# Questions and Answers on a Nanobody Against RusA

The target is the endodeoxyribonuclease RusA from Caldicellulosiruptor.

Target sequence: MAYFKIEIQTKPVPKARPRLGANGRMYTPKETREFEELIGWTTRSVVRKPIEKPVKVNIDVYSKTRADFDNIAKAILDGLSGVAFIDDRQVVDLRIRKLTPVNCEKIVISIREARSVLKCKTSD

Starting nanobody: QVQLVESGGGLVQAGGSLRLSCAASGSIASYNLLGWYRQAPGKQRELVAAIVNGDKIMYADSVKGRFTLSRDNAKNTVYLQMNSLKPEDTAVYYCNVYLLESYWGQGTQVTVSS

In silico complex, binder last:
């Protein structure tokens, strides 16, 4: 059962809203792109092949940031896409927490294969 | 707080070699990523080669086996040896360090003629 953990000493960068360009195209702002690239290449250094099965992702963000929490999660998941897993639709369980930093801002990400999706009783 | 200066770019025929250097004026003893990106005209910047997590060297698939990244800690310098150059390697090459945020060099032009 695949399990990966990475720790990166960095401040979180939220996913910026896409902007319409001169040709009707949307942009990812430079800061978000650089952060996603850092996440992706750090993950690639420990992951040989993307997980193809459903995954559980835990993210601990040690920061006093005031950025929107869901936008931080979006940036991290986009950085992991194509590297830790093929597509973010594989993420069936996501936990993200903001914690007070002790010495430095950091992000700790763990990823594992999920055994099952949420159990909901049907009419059976 | 980190200044990065690239050198070693130029014009070379396909199949040739170049060695890029990046000298840092500030401390780069600790970093998340240290290496080289490139940007061809009209394209987005891409990672070429980097040392990640302080000790692992990663390469883009397009340059594996042709490019070699190395570092001289005494000179606070990182090198990119580029062999078997192809016209598609033509780009501005940027040195980059990521430590809490990105620091970039000014870029050095590499042009590979056919």
């Amino acid at each position: 059962m695949a399990y990966f953990k990475i720790e990166i000493q960095t401040k979180p960068v939220p996913k910026a809203r896409p902007r319409l360009g001169a040709n009707g195209r949307m942009y990812t702002p430079k800061e978000t792109r650089e952060f996603e690239e850092l996440i992706g290449w750090t993950t690639r250094s420990v992951v040989r092949k993307p997980i193809e099965k459903p995954v559980k992702v835990n993210i601990d963000v040690y920061s006093k940031t005031r950025a929107d929490f869901d936008n931080i999660a979006k940036a991290i998941l986009d950085g992991l896409s194509g590297v830790a897993f093929i597509d973010d639709r594989q993420v069936v369980d996501l936990r993200i927490r903001k914690l007070t930093p002790v010495n430095c801002e950091k992000i700790v990400i763990s990823i594992r294969e999920a055994r099952s999706v949420l159990k909901c009783k049907t009419s059976d | 707080q980190v200044q990065l200066v690239e050198s070693g770019g130029g014009l070379v025929q396909a199949g040739g070699s170049l060695r890029l250097s990046c000298a840092a004026s500030g401390s780069i003893a600790s970093y998340n990523l240290l290496g080289w990106y490139r940007q061809a005209p009209g394209k987005q910047r891409e990672l070429v080669a980097a040392i990640v997590n302080g000790d692992k060297i990663m390469y883009a698939d397009s340059v594996k086996g042709r490019f070699t990244l190395s570092r001289d800690n005494a000179k606070n310098t990182v090198y990119l040896q580029m062999n078997s150059l192809k016209p598609e390697d033509t780009a501005v090459y940027y040195c980059n360090v990521y430590l809490l945020e990105s620091y970039w060099g000014q870029g050095t032009q590499v042009t590979v003629s056919s």

Residues are numbered sequentially along each chain. Every structure here is modelled and every effect on binding is a prediction drawn from those models, not a measurement.

## Design 1

Q: Two swaps are made together in the starting nanobody: isoleucine 57 to threonine, at the end of CDR2, and leucine 99 to isoleucine, in CDR3. Neither old side chain has a steady contact with the target. What happens to predicted affinity?

A: The pair is expected to enhance affinity, so it becomes the running best. Thr57 still touches nothing on the target, while Ile99 makes only marginal contact with the target's Gln9 and Thr10. These contacts are too slight to explain the gain, and nothing here separates one swap from the other.

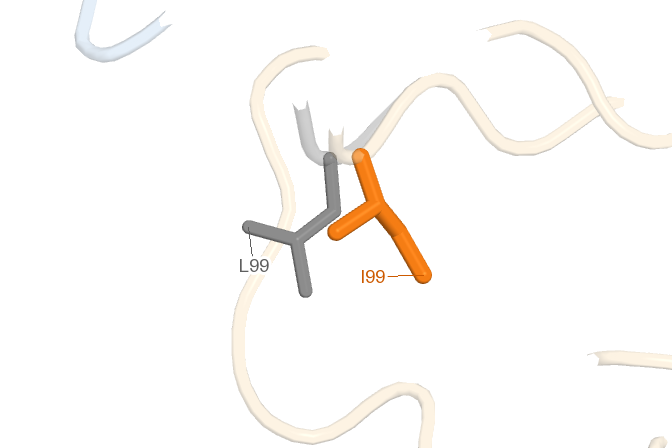
Close-up of leucine 99 to isoleucine, with the old side chain in gray and the new one in orange; no target residue (blue) is close enough to be drawn. Only one of the repeated predictions is pictured each time, with dashes for its possible hydrogen bonds; the description keeps to bonds found in a majority of the models.

## Design 2

Q: Met58 of the nanobody, in CDR2, lies against the target's Trp41, Arg44 and Ser45. How does the swap of methionine 58 to tyrosine fare?

A: It is expected to reduce affinity greatly, and the running best stays in place. The model no longer settles on a trustworthy placement, so no new contacts can be read. A likely reason is shape: a flexible, nonpolar side chain gives way to a bulkier, rigid ring with a polar end.

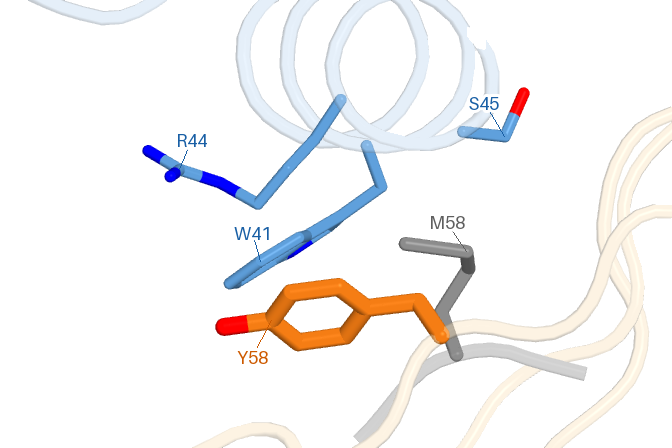
Close-up of methionine 58 to tyrosine, with the target's Trp41, Arg44 and Ser45.

## Design 3

Q: Two CDR2 swaps come together: asparagine 53 to aspartate and lysine 56 to glutamine. In the running best, Asn53 grazes the target's Glu7 and Thr42, while the Lys56 side chain hydrogen-bonds to the backbone of Ser45 and rests on that residue. What is the combined effect?

A: A large loss: the pair is expected to reduce affinity greatly and is set aside. The modelled pose is too uncertain to show what either new residue does. Placing a negative aspartate near the target's negative Glu7 may contribute, as may losing the positive charge of lysine, but the two effects can't be separated.

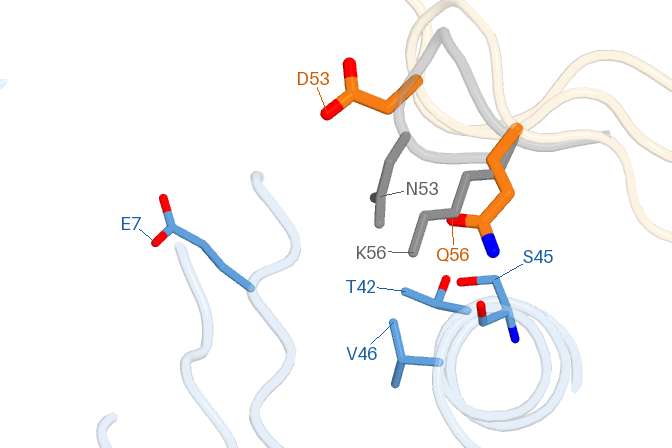
Close-up of asparagine 53 to aspartate and lysine 56 to glutamine, laid onto the earlier design's pose, with the target's Glu7, Thr42, Ser45 and Val46.

## Design 4

Q: Val52, at the start of CDR2, makes light contact with the target's Trp41 and Ser45. What does valine 52 to glutamine do?

A: Affinity is expected to be greatly reduced, and the running best is unchanged. The model offers no dependable position for Gln52. Glutamine is longer and polar where valine is compact and nonpolar, which probably suits a spot beside a tryptophan less well.

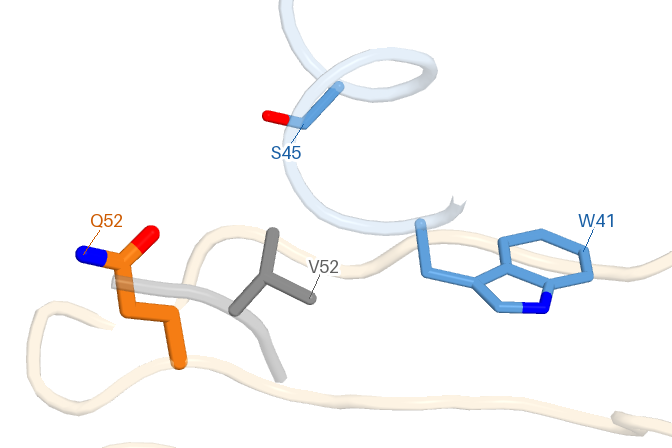
Close-up of valine 52 to glutamine, laid onto the earlier design's pose, with the target's Trp41 and Ser45.

## Design 5

Q: Tyr98, in CDR3, leans on the target's Glu34, Phe35 and Leu38. What follows from tyrosine 98 to histidine?

A: The swap is expected to reduce affinity by a wide margin, so it is not kept. His98 gains a hydrogen bond to the target's Thr10 and still touches Leu38, but its contacts with Glu34 and Phe35 are gone. Nearby, the nanobody's Asn32 shifts from Leu38 to Gln9, and Leu100 now contacts Thr10, partly through a backbone hydrogen bond. The smaller, more polar ring probably covers less of the greasy surface, and one new hydrogen bond doesn't appear to make up for that.

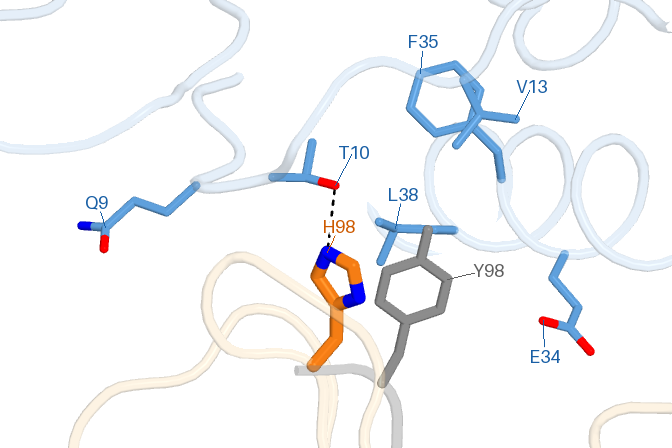
Close-up of tyrosine 98 to histidine, with the target's Gln9, Thr10, Val13, Glu34, Phe35 and Leu38.

## Design 6

Q: Leucine 33 to valine, in CDR1, is paired with isoleucine 99 to arginine, in CDR3. Leu33 sits against the target's Leu38, and Ile99 grazes Gln9 and Thr10. How does the double swap rank?

A: Far below the running best, which remains; together the swaps are expected to reduce affinity strongly. No reliable pose emerges, so the new contacts are unknown. Valine is shorter than leucine and may reach Leu38 less well, while arginine brings a large charge to a nonpolar position. Either could matter, and the blame can't be divided.

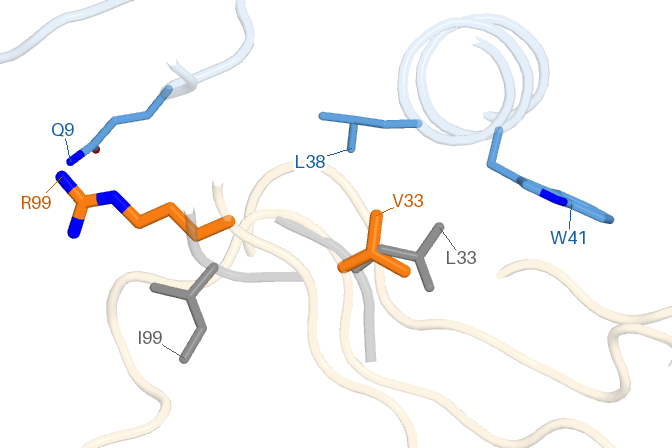
Close-up of leucine 33 to valine and isoleucine 99 to arginine, with the target's Gln9, Leu38 and Trp41.

## Design 7

Q: Ser102, near the end of CDR3, rests against the target's Glu34. Does serine 102 to asparagine help or hurt?

A: It is expected to reduce affinity greatly, and the running best holds. Asn102 does form a hydrogen bond to Glu34, and the nanobody's Tyr98 gains one to Thr10. In exchange, Tyr98 no longer rests on Glu34, and Trp104 loses its hydrogen bond to that same residue. The larger side chain probably disturbs a crowded group of contacts around Glu34.

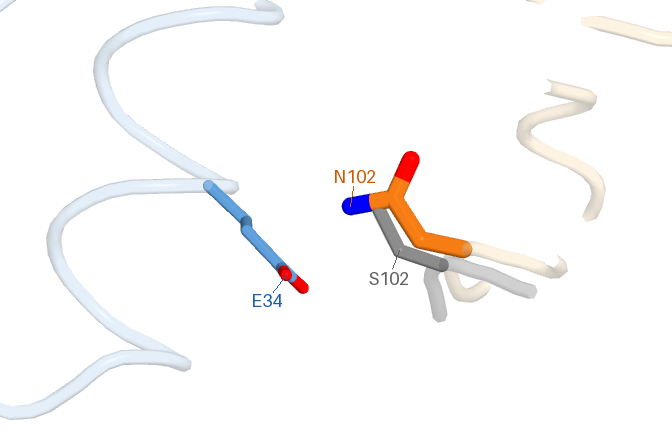
Close-up of serine 102 to asparagine, with the target's Glu34.

## Design 8

Q: Position 52 comes up again, this time as valine 52 to threonine. The old valine lightly touches the target's Trp41 and Ser45. What is the prediction?

A: Threonine here is expected to reduce affinity by a large amount, so valine stays. The model gives no firm placement for Thr52. Because threonine and valine are close in size, the added polarity is the likelier problem.

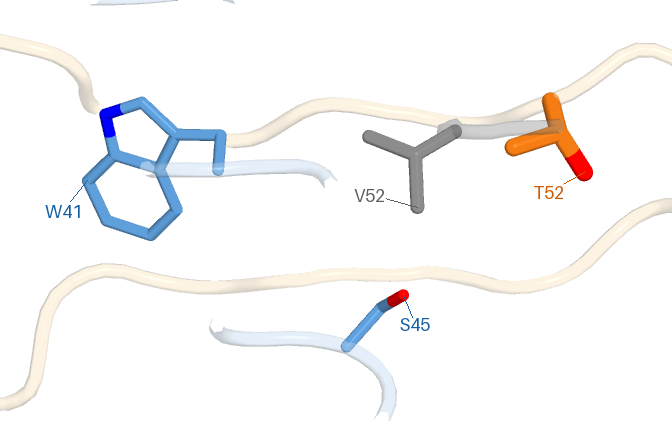
Close-up of valine 52 to threonine, laid onto the earlier design's pose, with the target's Trp41 and Ser45.

## Design 9

Q: Tyrosine 98 to tryptophan keeps an aromatic ring in CDR3, where Tyr98 leans on the target's Glu34, Phe35 and Leu38. Is a larger ring better?

A: No; the swap is expected to reduce affinity greatly and is dropped. Trp98 keeps all three contacts and adds a hydrogen bond to Thr10, yet its surroundings change. The nanobody's Asn32 leaves Leu38, and Arg45 comes near the target's Lys30, which has the same charge. The extra bulk may be pushing neighbours out of place.

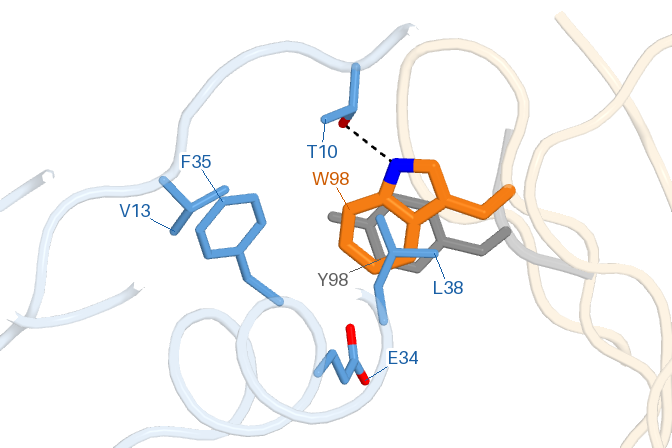
Close-up of tyrosine 98 to tryptophan, with the target's Thr10, Val13, Glu34, Phe35 and Leu38.

## Design 10

Q: The side chain of Asn32, in CDR1, hydrogen-bonds to the backbone of the target's Gln9 and sits against Ile8 and Leu38. What does asparagine 32 to threonine change?

A: Affinity is expected to drop sharply, and the running best is kept. Thr32 retains the hydrogen bond to the Gln9 backbone and the contact with Leu38, but not the one with Ile8. The shorter side chain may simply fill less space, though so small a change in contacts hardly accounts for so large a fall.

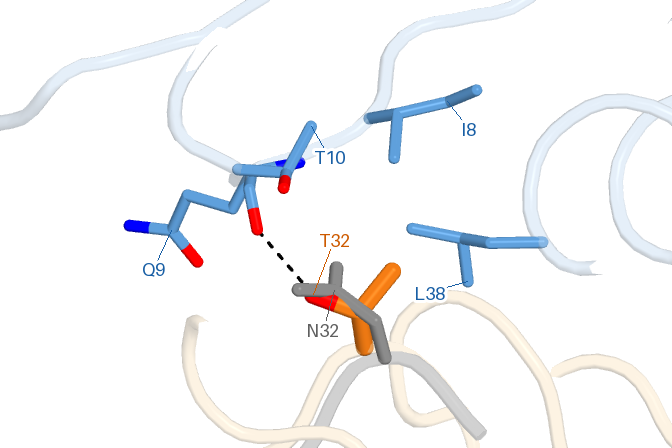
Close-up of asparagine 32 to threonine, with the target's Ile8, Gln9, Thr10 and Leu38.

## Design 11

Q: With valine 52 to leucine, CDR2 keeps a nonpolar side chain at a place where Val52 lightly touches the target's Trp41 and Ser45. What is the outcome?

A: This one is expected to reduce affinity, plainly but less severely than the polar swaps at this position, and it isn't carried forward. Leu52 grazes Trp41 and Ser45 and also reaches Thr42, while the nanobody's Ser102 gains a hydrogen bond to Glu34. The visible contacts don't explain the loss; leucine's extra size is a possible cause.

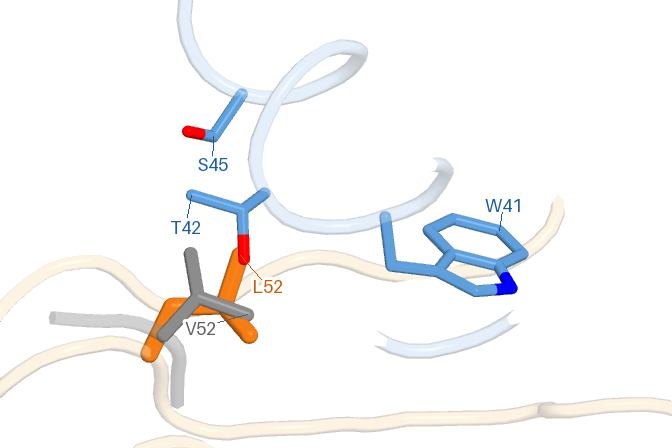
Close-up of valine 52 to leucine, with the target's Trp41, Thr42 and Ser45.

## Design 12

Q: Asparagine 32 to isoleucine replaces a polar CDR1 residue, which bonds to the Gln9 backbone and touches the target's Ile8 and Leu38, with a greasy one. How does it do?

A: Poorly: the swap is expected to reduce affinity greatly, leaving the running best as it was. The pose is too uncertain to show new contacts. Isoleucine's side chain can't form hydrogen bonds, so the link to the Gln9 backbone has to go, a likely part of the cost.

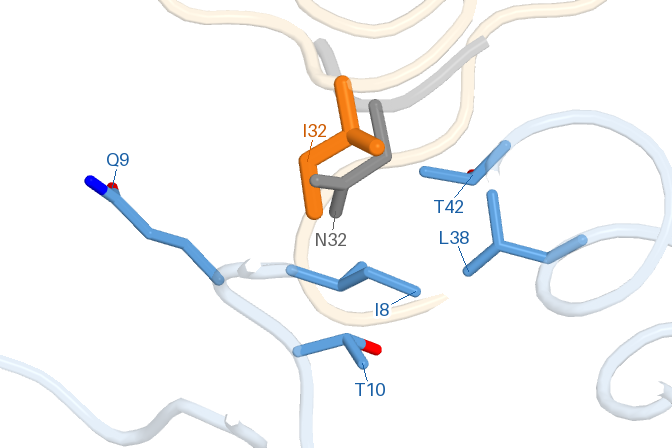
Close-up of asparagine 32 to isoleucine, with the target's Ile8, Gln9, Thr10, Leu38 and Thr42.

## Design 13

Q: Two CDR3 swaps are combined: tyrosine 98 to leucine and isoleucine 99 to leucine. Tyr98 covers the target's Glu34, Phe35 and Leu38; Ile99 grazes Gln9 and Thr10. What does the pair do?

A: Together they are expected to reduce affinity greatly, so neither is kept. No dependable pose is found. Leucine is nonpolar but lacks tyrosine's ring and hydroxyl, which may leave the surface near Phe35 and Leu38 less well covered. The share owed to position 99 is unknown.

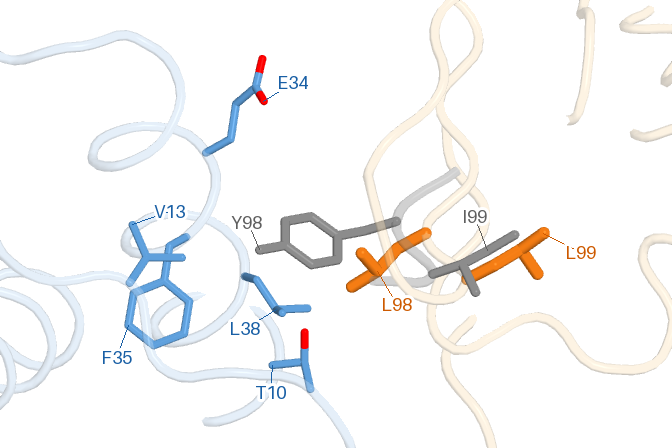
Close-up of tyrosine 98 to leucine and isoleucine 99 to leucine, laid onto the earlier design's pose, with the target's Thr10, Val13, Glu34, Phe35 and Leu38.

## Design 14

Q: Tyrosine 98 to arginine is joined by isoleucine 99 to leucine. The old Tyr98 touches the target's Glu34, Phe35 and Leu38, and the old Ile99 brushes Gln9 and Thr10. Does a positive charge near Glu34 pay off?

A: It doesn't appear to: the pair is expected to reduce affinity greatly, and the running best stands. Arg98 touches only Leu38, with no contact to Glu34, and Leu99 only grazes Gln9. The nanobody's Trp104 also loses its hydrogen bond to Glu34. Losing the aromatic ring is a plausible cause, though the second swap clouds the reading.

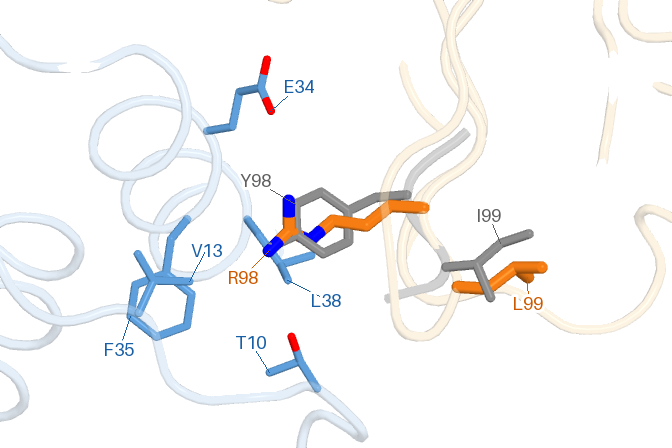
Close-up of tyrosine 98 to arginine and isoleucine 99 to leucine, with the target's Thr10, Val13, Glu34, Phe35 and Leu38.

## Design 15

Q: Now a negative charge is placed at the same CDR3 position: tyrosine 98 to glutamate, again replacing contacts with the target's Glu34, Phe35 and Leu38. What is expected?

A: The swap is expected to reduce affinity greatly and is rejected. The model can't place Glu98 with confidence. Glutamate gives up the aromatic ring and brings a negative charge towards Glu34, so repulsion is a reasonable inference.

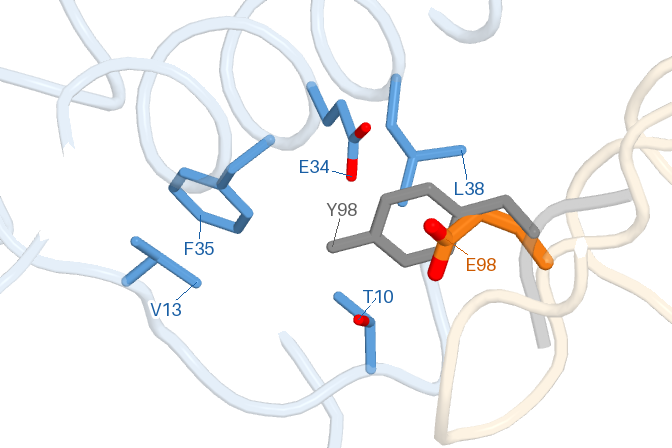
Close-up of tyrosine 98 to glutamate, with the target's Thr10, Val13, Glu34, Phe35 and Leu38.

## Design 16

Q: Serine 30 to lysine, in CDR1, and methionine 58 to lysine, in CDR2, are made together. Ser30 has no steady contact with the target; Met58 lies on Trp41, Arg44 and Ser45. What results?

A: Affinity is expected to be greatly reduced by the pair, and the running best is retained. There is no trustworthy pose to read. Lys58 would bring a positive charge close to the target's positive Arg44, a probable handicap, but the contribution of Lys30 can't be isolated.

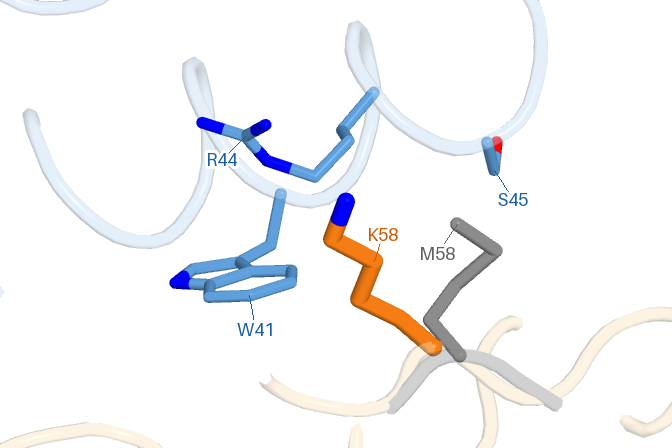
Close-up of methionine 58 to lysine, laid onto the earlier design's pose, with the target's Trp41, Arg44 and Ser45.

## Design 17

Q: Gly54, in the middle of CDR2, has no steady contact with the target. What does glycine 54 to lysine do?

A: This single swap is expected to enhance affinity, and it becomes the new running best. Lys54 makes no steady contact either, and the neighbouring Lys56 even loses its hydrogen bond to the Ser45 backbone. The contacts therefore don't explain the gain.

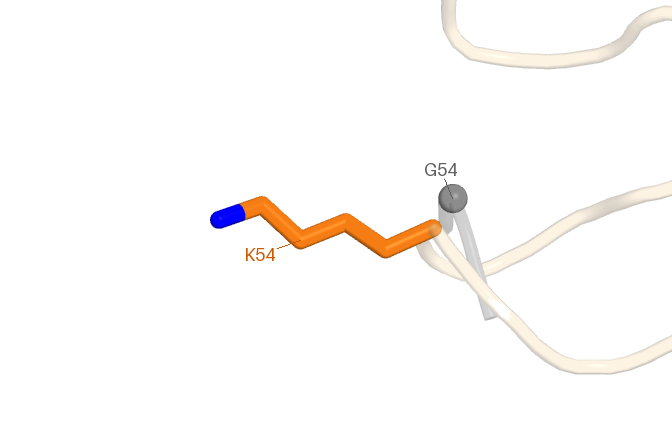
Close-up of glycine 54 to lysine; no target residue is close enough to be drawn.

## Design 18

Q: With Lys54 now in the running best, serine 102 to arginine is tried in CDR3. Ser102 sits against the target's Glu34. Does an opposite charge improve matters?

A: The swap is expected to reduce affinity greatly, so Ser102 stays. No confident placement is available for Arg102. An attraction to Glu34 might have been hoped for on charge alone, but arginine is far larger than serine and probably doesn't fit this tight spot.

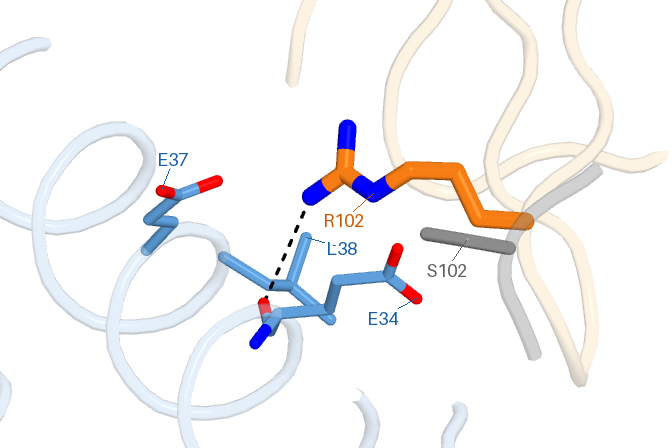
Close-up of serine 102 to arginine, with the target's Glu34, Glu37 and Leu38.

## The Best Design

The best design overall is the one from Design 17, carrying Thr57, Ile99 and Lys54. It is expected to enhance affinity greatly over the starting nanobody, though its modelled interface is only moderately certain.

Best nanobody: QVQLVESGGGLVQAGGSLRLSCAASGSIASYNLLGWYRQAPGKQRELVAAIVNKDKTMYADSVKGRFTLSRDNAKNTVYLQMNSLKPEDTAVYYCNVYILESYWGQGTQVTVSS

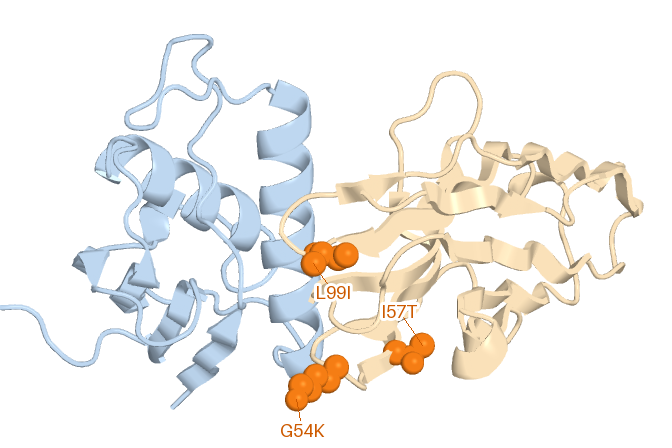
The whole final complex, with the target in pale blue, the nanobody in pale orange, and the side chains that differ from the start as orange spheres.

## What This Target Wants from a Binder

The predictions favor a nanobody that covers the greasy face formed by the target's Phe35, Leu38 and Trp41 while respecting the polar and charged residues around it. At position 98 they favor tyrosine: smaller, larger, nonpolar and charged replacements all fare much worse, although the leucine and arginine versions each carried a second swap. Position 58 favors methionine over tyrosine, and probably over lysine. Position 52 favors compact, nonpolar valine, with leucine less costly than glutamine or threonine.

At position 32, asparagine is favored, touching Ile8 and Leu38 while its side chain bonds to the Gln9 backbone. Threonine shows that keeping this bond isn't enough. Position 102 favors small serine beside Glu34; a new hydrogen bond or an opposite charge doesn't rescue a larger residue.

Leu33, against Leu38, and Lys56, against Ser45, look worth keeping, but each was changed only alongside another residue. Arg45 pairs with the target's Glu37, Glu101 with Arg25, and Trp104 bonds to Glu34; none of the three was varied, so their importance is inferred from the model alone.

The predicted gains came from residues with little or no direct contact: lysine at 54, and the pair of threonine 57 and isoleucine 99. The predictions therefore favor leaving the central contacts alone, exploring the edges, and avoiding extra bulk or misplaced charge in the tightly packed core.